# Fitting a helical minibinder to an extradiol dioxygenase

How can a small helical protein cover a greasy surface without stranding the polar groups scattered through it? That was the problem posed by this site on 4,5-DOPA dioxygenase extradiol from Bacillota, where hydrophobic side chains lay among glycines, backbone amides and charged residues. Nothing was measured in a laboratory: all structures and outcomes here were computed.

Target sequence: MIKPLFLAHGSPMMAIEQSVYTKFLNDLGRSINPKAIVVFTAHWTTETLTISASDAIYDTVYDFYGFPEELYKIKYPARGSSTIATKIKNKLINSGIDVKTDLTRGLDHGALTLLKHLYPKANIPVIQVSINYTLSIEQQIKIGNAIKELGSEDILILGSGNTVHNLRLVNFDSKAIDS

Starting binder, 76 residues: SMTPREELEEILEELFEAVENGDLERAVEAGERLEEFAREYGLPENIAAMIIPVLMTEGREIIESILDYFDAVQAQ

Co-folded model of the target and the binder:
Amino acid sequence: MIKPLFLAHGSPMMAIEQSVYTKFLNDLGRSINPKAIVVFTAHWTTETLTISASDAIYDTVYDFYGFPEELYKIKYPARGSSTIATKIKNKLINSGIDVKTDLTRGLDHGALTLLKHLYPKANIPVIQVSINYTLSIEQQIKIGNAIKELGSEDILILGSGNTVHNLRLVNFDSKAIDS
Amino acid sequence: SMTPREELEEILEELFEAVENGDLERAVEAGERLEEFAREYGLPENIAAMIIPVLMTEGREIIESILDYFDAVQAQ
């Protein structure tokens, strides 16, 4: 049984950094051997809950600005899993949550930065799930309840929270973002 | 008096316990406290919307992980 994780993904620079935190992530990934990873990333927000459902190798969404040129060349060549994505979609639909699939969105830096340190070989299938903050609290609870047994199937559920680096870059009036 | 970390812990514990006991009304109230907490401390709405489904998936141990995330966000 694999327990879920909630981790700070740091700035995009974390993808190429070595620190106490990235060593912690590497050690953590060595201790957990999942069959697949379901990742919720703060940088994918949709008005209908959306699941990455391609079997292809992910492209990269360079969803940051003003960083060194080498960062825009970083790849994390994991594959998706349409089989696992369909299972998750069906669990969510059966719980009354509107769900659609996406076949083309690459990994954003919220997913990339954690996964690169947790599982540097990129050999574990990854399924991205968007955030739909327009849902009621009851519906958000239903999402969690619908997928809570994935850990018993050796699937890691990973929440990737954005950090102050994103807030700092746009934080000169953080309340304007809420409009 | 309660620190922001302690306040968040209380909210997350209440949310987890309410769902575990099947008490949807309590769970919704705790979720509303979480949303208000996120606004008060400048966390984006999508973080609160991610915390709730991830918290429900298992184990009190994820609460510590969320608290550590909050501390990291506040520590700049």
């Amino acid at each position: 049984m694999i327990k879920p994780l909630f981790l700070a993904h740091g700035s995009p620079m974390m993808a190429i950094e070595q620190s106490v935190y990235t060593k912690f992530l590497n050690d953590l990934g060595r201790s957990i051997n999942p069959k697949a990873i379901v990742v919720f990333t703060a940088h994918w927000t949709t008005e209908t809950l959306t699941i990455s459902a391609s079997d292809a190798i992910y492209d990269t969404v360079y969803d940051f600005y003003g960083f060194p040129e080498e960062l825009y060349k970083i790849k994390y060549p994991a594959r998706g899993s349409s089989t696992i994505a369909t299972k998750i979609k069906n669990k969510l639909i059966n719980s009354g949550i509107d769900v659609k699939t996406d076949l083309t969105r690459g990994l954003d830096h919220g997913a990339l930065t954690l996964l690169k340190h947790l599982y540097p070989k990129a050999n574990i299938p990854v399924i991205q799930v968007s955030i739909n903050y327009t849902l009621s609290i009851e519906q958000q609870i239903k999402i969690g309840n619908a997928i809570k047994e994935l850990g018993s199937e050796d699937i890691l559920i990973l929440g990737s929270g954005n950090t102050v680096h994103n807030l700092r870059l746009v934080n000169f009036d953080s309340k304007a973002i809420d409009s | 008096s309660m620190t922001p970390r302690e306040e968040l812990e209380e909210i997350l514990e209440e949310l987890f316990e309410a769902v575990e006991n099947g008490d949807l009304e309590r769970a919704v109230e705790a979720g509303e406290r979480l949303e208000e907490f996120a606004r008060e401390y400048g966390l984006p709405e999508n973080i609160a919307a991610m915390i709730i489904p991830v918290l429900m998936t298992e184990g009190r141990e994820i609460i510590e992980s969320i608290l550590d995330y909050f501390d990291a966000v506040q520590a700049q």

The binder's third helix laid Met50 against the target's Phe6 and Phe40, and Ile52 against the target's Ile137, Gln140 and Ile141. Its fourth helix ran alongside target residues Lys3 to Ala8. Each round mutated the parent sequence, meaning the best binder so far, and was judged against it.

## The second and third helices

Round 1 combined p.Ala27Val, p.Ile47Gln and p.Ile51Arg, and was predicted to diminish binding sharply. No reliable bound arrangement emerged. Binder Ile51 had rested on the target's Phe6, so burying a charge there may have been costly, although any of the three mutations could have been responsible.

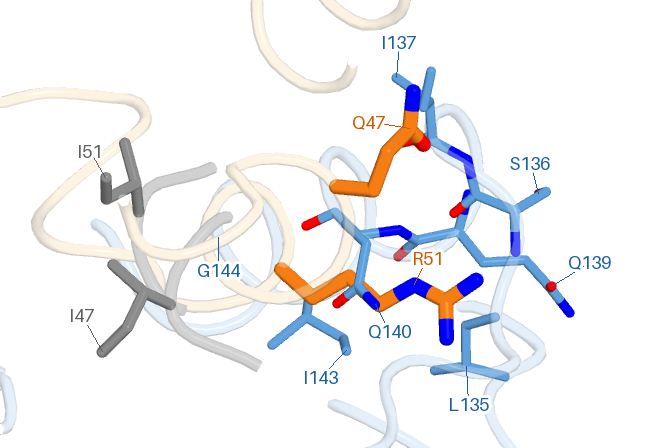
The p.Ile47Gln and p.Ile51Arg variant overlaid on the parent's pose near target Ile137, Gln140 and Ile143, with old side chains gray, new ones orange and target residues blue. Dashes in these pictures mark polar contacts in a single prediction; the text goes by what most predictions agree on, which may be fewer bonds.

In round 2, p.Ala27Met was expected to hurt. The alanine had only grazed the target's Ile137 and Ile141. Methionine reached Ile141, but binder Val19 lost that same residue and binder Val54 lost the target's Phe6. The longer side chain perhaps displaced existing packing.

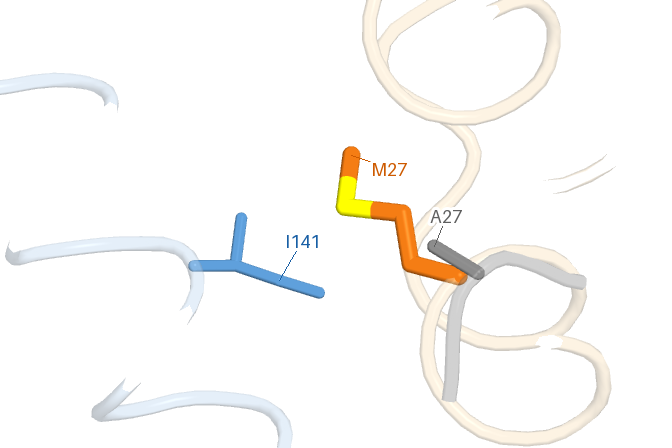
The p.Ala27Met mutation beside target Ile141.

Round 3 introduced p.Asn46Glu, which was predicted to boost binding. Asparagine had hydrogen-bonded to the backbone of the target's Ala42, whereas glutamate lay against target Ala42, Thr45 and Ile131. Its extra methylene plausibly let it cover more surface while keeping a polar tip. Although binder Pro53 and Thr57 shed some contacts, this became the parent sequence.

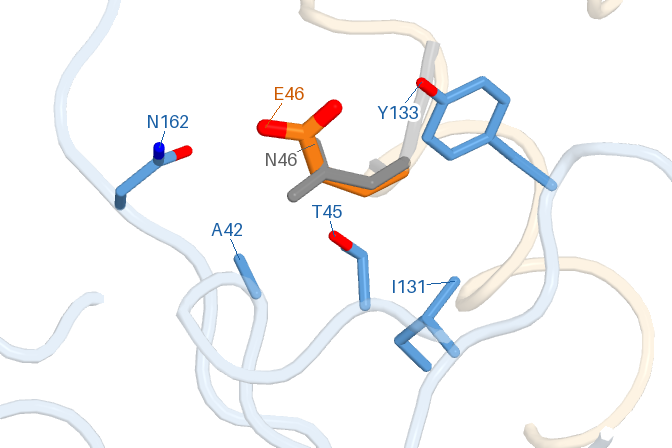
The p.Asn46Glu mutation among target Ala42, Thr45, Ile131 and Tyr133.

The mutations of round 4, p.Glu46Leu, p.Glu58Arg and p.Glu61Gln, were expected to hurt badly. The binder shifted, and none of the new side chains kept a stable hold on the target. Gone were the packing at binder position 46, Glu58's contact with target Met1 and Glu61's salt bridge to target Lys3. Their separate costs could not be told apart.

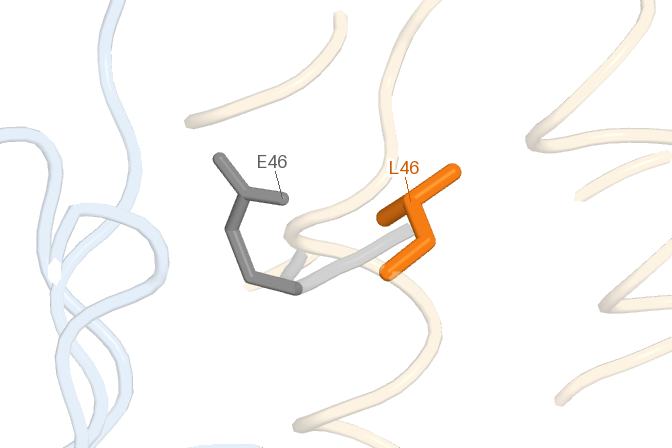
The p.Glu46Leu site, with the old binder overlaid on the new pose and no target residue near enough to draw.

A large drop in binding was predicted for round 5, which made p.Ile52Ala, p.Met56Leu and p.Thr57Val. Leu56 kept methionine's partners, and Val57 traded the target's Pro4 for its Ile147, Lys148 and Ile157. Ala52, however, only brushed the target helix that isoleucine had covered, and binder Glu61 came away from target Lys3. The lost hydrophobic bulk was a plausible cause, though never tested alone.

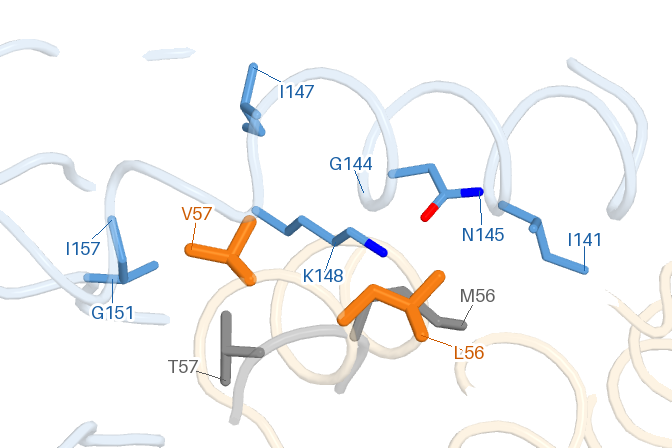
The p.Thr57Val and p.Met56Leu mutations facing target Ile141, Gly144, Ile147 and Lys148.

## The fourth helix and its neighbors

Round 6 brought together p.Ile52Met, p.Ile66Thr and p.Tyr69Phe, with binding predicted to diminish greatly. The variant had no trustworthy pose from which to read contacts. Binder Ile66 and Tyr69 had both covered the target's Phe6, and Tyr69 had hydrogen-bonded to the backbone of target Asn162. Phenylalanine lacks that donor and threonine offers less nonpolar surface, so several losses may have compounded.

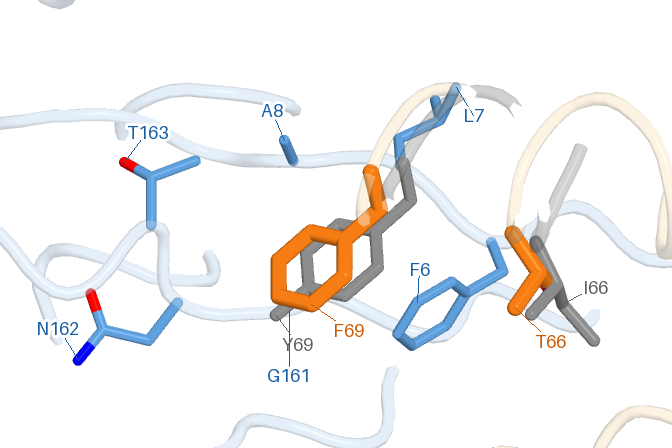
The p.Tyr69Phe and p.Ile66Thr mutations near target Phe6, Ala8, Gly161 and Asn162.

In round 7, p.Tyr69Trp left predicted binding about level. Like tyrosine, tryptophan covered the target's Phe6, Ala8 and Gly161 and hydrogen-bonded to the backbone of target Asn162. The indole NH could apparently stand in for the hydroxyl. The parent sequence was retained.

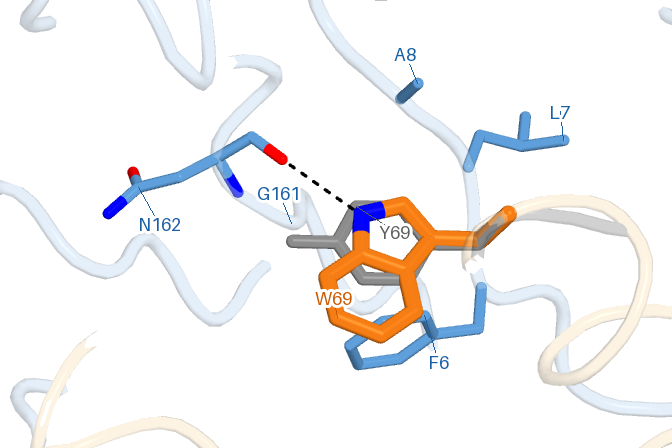
The p.Tyr69Trp mutation beside target Phe6, Ala8, Gly161 and Asn162.

Round 8, with p.Glu32Lys, p.Pro53Leu and p.Ser65Gln, was expected neither to help nor to hurt. Lys32 still leaned on the target's Ile137, suggesting that this contact did not depend on charge. Leu53 added target Phe40, and Gln65 added target Leu5 while preserving serine's backbone hydrogen bond. The extra contacts brought no net gain, and the set was dropped.

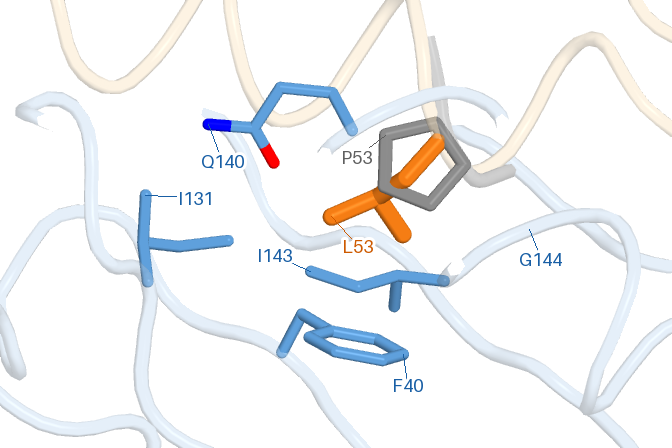
The p.Pro53Leu mutation near target Phe40, Gln140 and Ile143.

Round 9 tried p.Arg39Met, with little predicted effect. Neither side chain made lasting contact with the target, which probably explained the indifference.

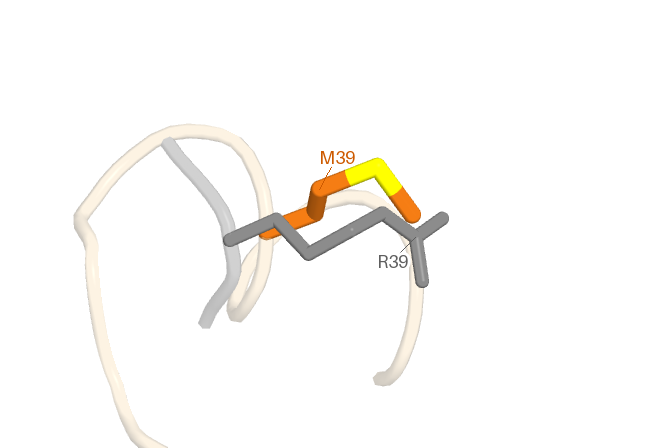
The p.Arg39Met mutation, with no target residue close enough to show.

In round 10, p.Val28Ile, p.Glu58Gly and p.Tyr69Trp together were expected to help. Ile28 hardly reached the target, Gly58 gave up glutamate's contact with target Met1, and Trp69 kept tyrosine's partners. Nearby, binder Thr57 moved from the target's Pro4 toward its Gly144. Since tryptophan alone had been neutral, the other mutations or the combination presumably mattered, but the contacts gave no clear reason. All three entered the parent sequence.

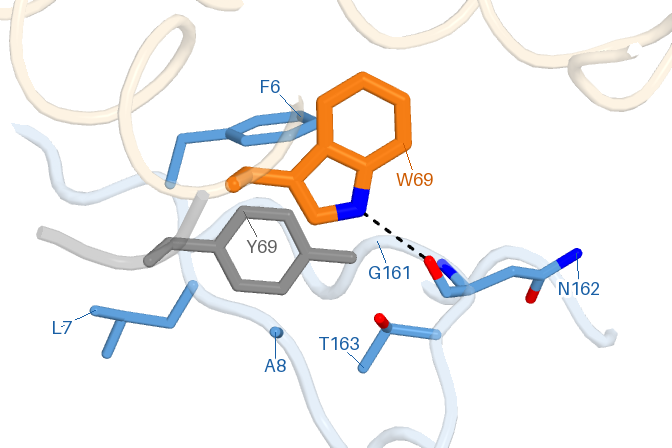
The p.Tyr69Trp mutation against target Phe6, Leu7, Ala8 and Asn162.

## Around the target's Tyr133 and the rim of the site

Round 11 made p.Ala49Asn, predicted to diminish binding. Alanine had sat against the target's Tyr133. Asparagine instead touched target Ile131 and Gln140 and hydrogen-bonded to the backbone of target Asn132, while binder Glu45 and Glu46 also lost Tyr133. A new hydrogen bond seemingly could not repay the disrupted packing around that ring.

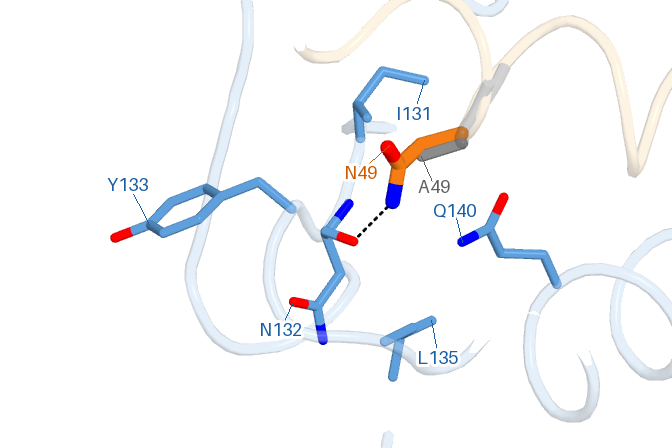
The p.Ala49Asn mutation among target Ile131, Asn132, Tyr133 and Gln140.

No appreciable change was expected from p.Thr57Ala in round 12. Alanine kept the target's Ile147 and Lys148 but let go of its Gly144 and Ile157, so threonine's extra atoms appeared dispensable. The parent sequence stayed as it was.

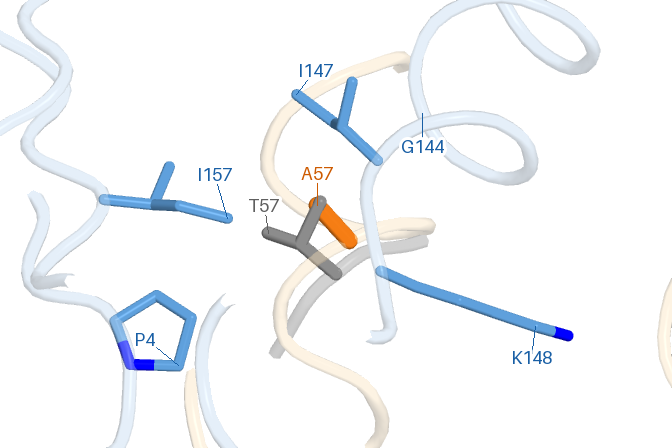
The p.Thr57Ala mutation near target Gly144, Ile147, Lys148 and Ile157.

Round 13 tested p.Ala72Phe, and predicted binding scarcely moved. The ring reached the target's Ala8 and Tyr21, where alanine had made no stable contact. Enlarging the interface at this edge was not enough to replace the parent sequence.

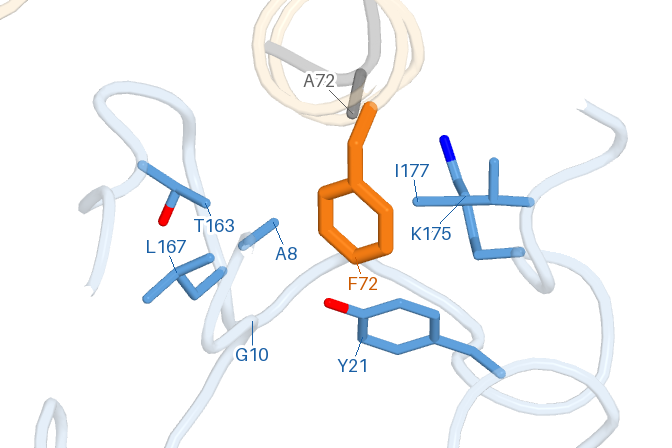
The p.Ala72Phe mutation near target Ala8 and Tyr21.

Round 14 joined p.Glu46Arg, p.Ile47Val and p.Ile52Gln, and was expected to hurt severely. Arg46 kept the target's Thr45 but lost its Tyr133, Val47 lost a faint contact with target Phe6, and Gln52 no longer covered target Ile141. Both the charge reversal and the polar group on a hydrophobic patch were reasonable suspects.

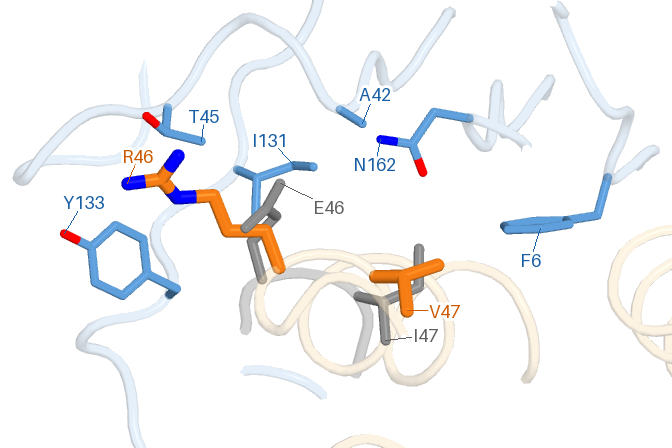
The p.Glu46Arg and p.Ile47Val mutations near target Phe6, Thr45 and Tyr133.

For round 15, p.Pro44Arg, p.Ala49Lys and p.Ser65Ala were predicted to diminish binding. Arg44 and Ala65 loosened contacts with the target's Asn162 and Phe6, respectively. Lys49 kept target Tyr133 and hydrogen-bonded to the backbone of target Leu135, yet binder Glu45 and Glu46 again lost Tyr133. The echo of round 11 suggested that larger residues at position 49 crowded their neighbors off the ring.

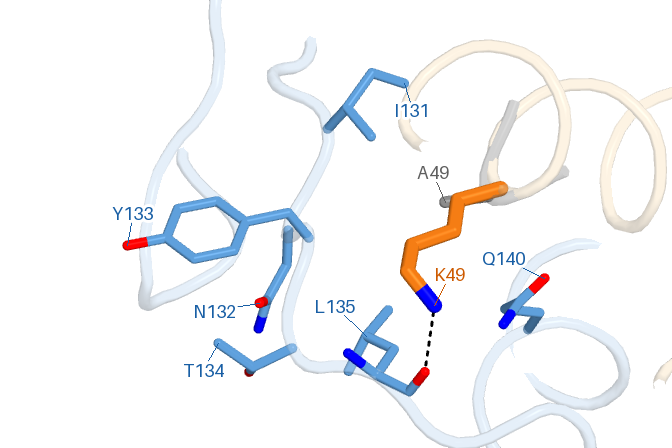
The p.Ala49Lys mutation beside target Tyr133, Leu135 and Gln140.

## Along the target's first strand and the adjoining surface

In round 16, p.Ser65Asn was predicted to leave binding much the same. Serine in this parent simply touched the target's Phe6, and asparagine added a hydrogen bond to that residue's backbone. Such a bond replaces one to water, which may explain the lack of gain. The mutation was not kept.

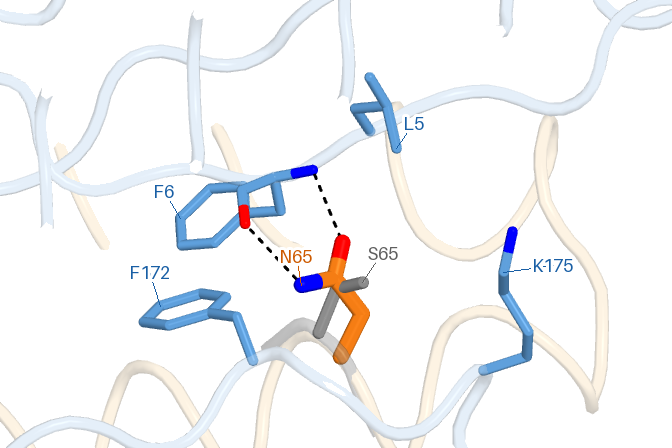
The p.Ser65Asn mutation alongside target Leu5 and Phe6.

Round 17 comprised p.Gly31Arg, p.Glu35Trp and p.Glu46Asp, which were expected to hurt greatly. Arg31 gained hydrogen bonds to the target's Gln140 and Leu135 backbone, but Trp35 lost target Ile137, and the shorter Asp46 exchanged target Thr45 and Tyr133 for Ala42. Binder Ile52 also slipped off target Ile141. The new polar contacts apparently did not make up for the lost packing.

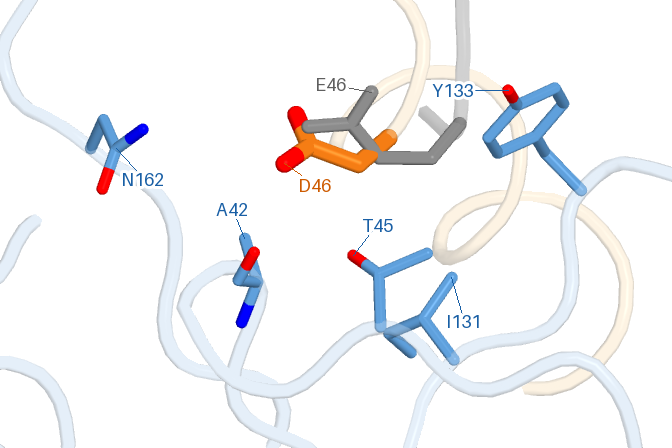
The p.Glu46Asp mutation near target Ala42, Thr45 and Tyr133.

Round 18 combined p.Pro53Ile, p.Thr57Ala and p.Ser65Asn, and was predicted to boost binding. Ile53 kept proline's contacts with target Gln140 and Ile143 and added target Phe40. Ala57 retained only target Lys148, while Asn65 hydrogen-bonded to the backbone of target Phe6. The latter two mutations had each been neutral alone, pointing to isoleucine or to cooperation among them. Leu53 had also reached Phe40 in round 8 without a net gain, so that contact was not a full explanation. All three mutations were kept.

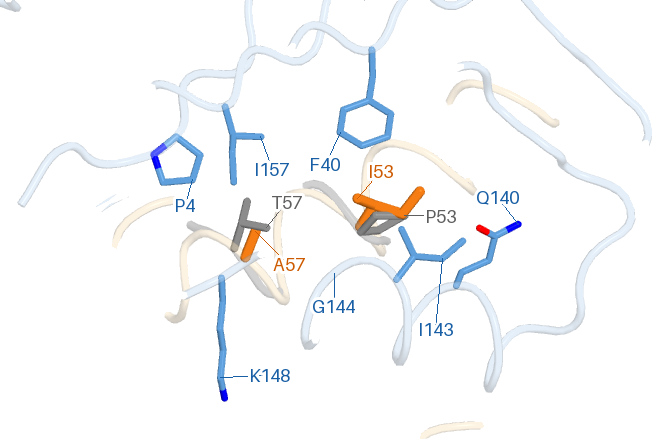
The p.Thr57Ala and p.Pro53Ile mutations near target Phe40, Gln140, Ile143 and Lys148.

## The whole interface

The round 18 design was the best overall, with a confidently modelled interface and predicted binding far above the start. It carried p.Val28Ile, p.Asn46Glu, p.Pro53Ile, p.Thr57Ala, p.Glu58Gly, p.Ser65Asn and p.Tyr69Trp.

Final binder: SMTPREELEEILEELFEAVENGDLERAIEAGERLEEFAREYGLPEEIAAMIIIVLMAGGREIIENILDWFDAVQAQ

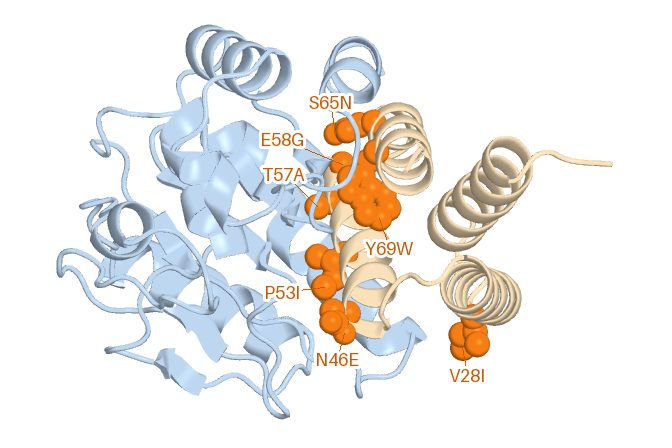
The final complex, with the target pale blue, the binder pale orange and side chains that differ from the start as orange spheres.

The predictions favored a hydrophobic center: binder Met50, Ile51, Val54 and Ile66 around the target's Phe6, Ile53 reaching its Phe40, and Ile52 and Met56 over its Ile141. Every variant that replaced Ile52 fared much worse, though always alongside other mutations. Around that center they favored glutamate at binder position 46, a small alanine at 49, and an aromatic hydrogen-bond donor, tyrosine or tryptophan, at 69. The best design also retained Glu61's salt bridge to target Lys3, while binder position 57 tolerated alanine and position 65 accepted serine or asparagine.

The predictions argued against extra bulk at binder positions 27 and 49 and, less directly, against polar or charged replacements for the interface isoleucines. Above all, they disfavored new hydrogen bonds or contacts that came at the expense of existing packing.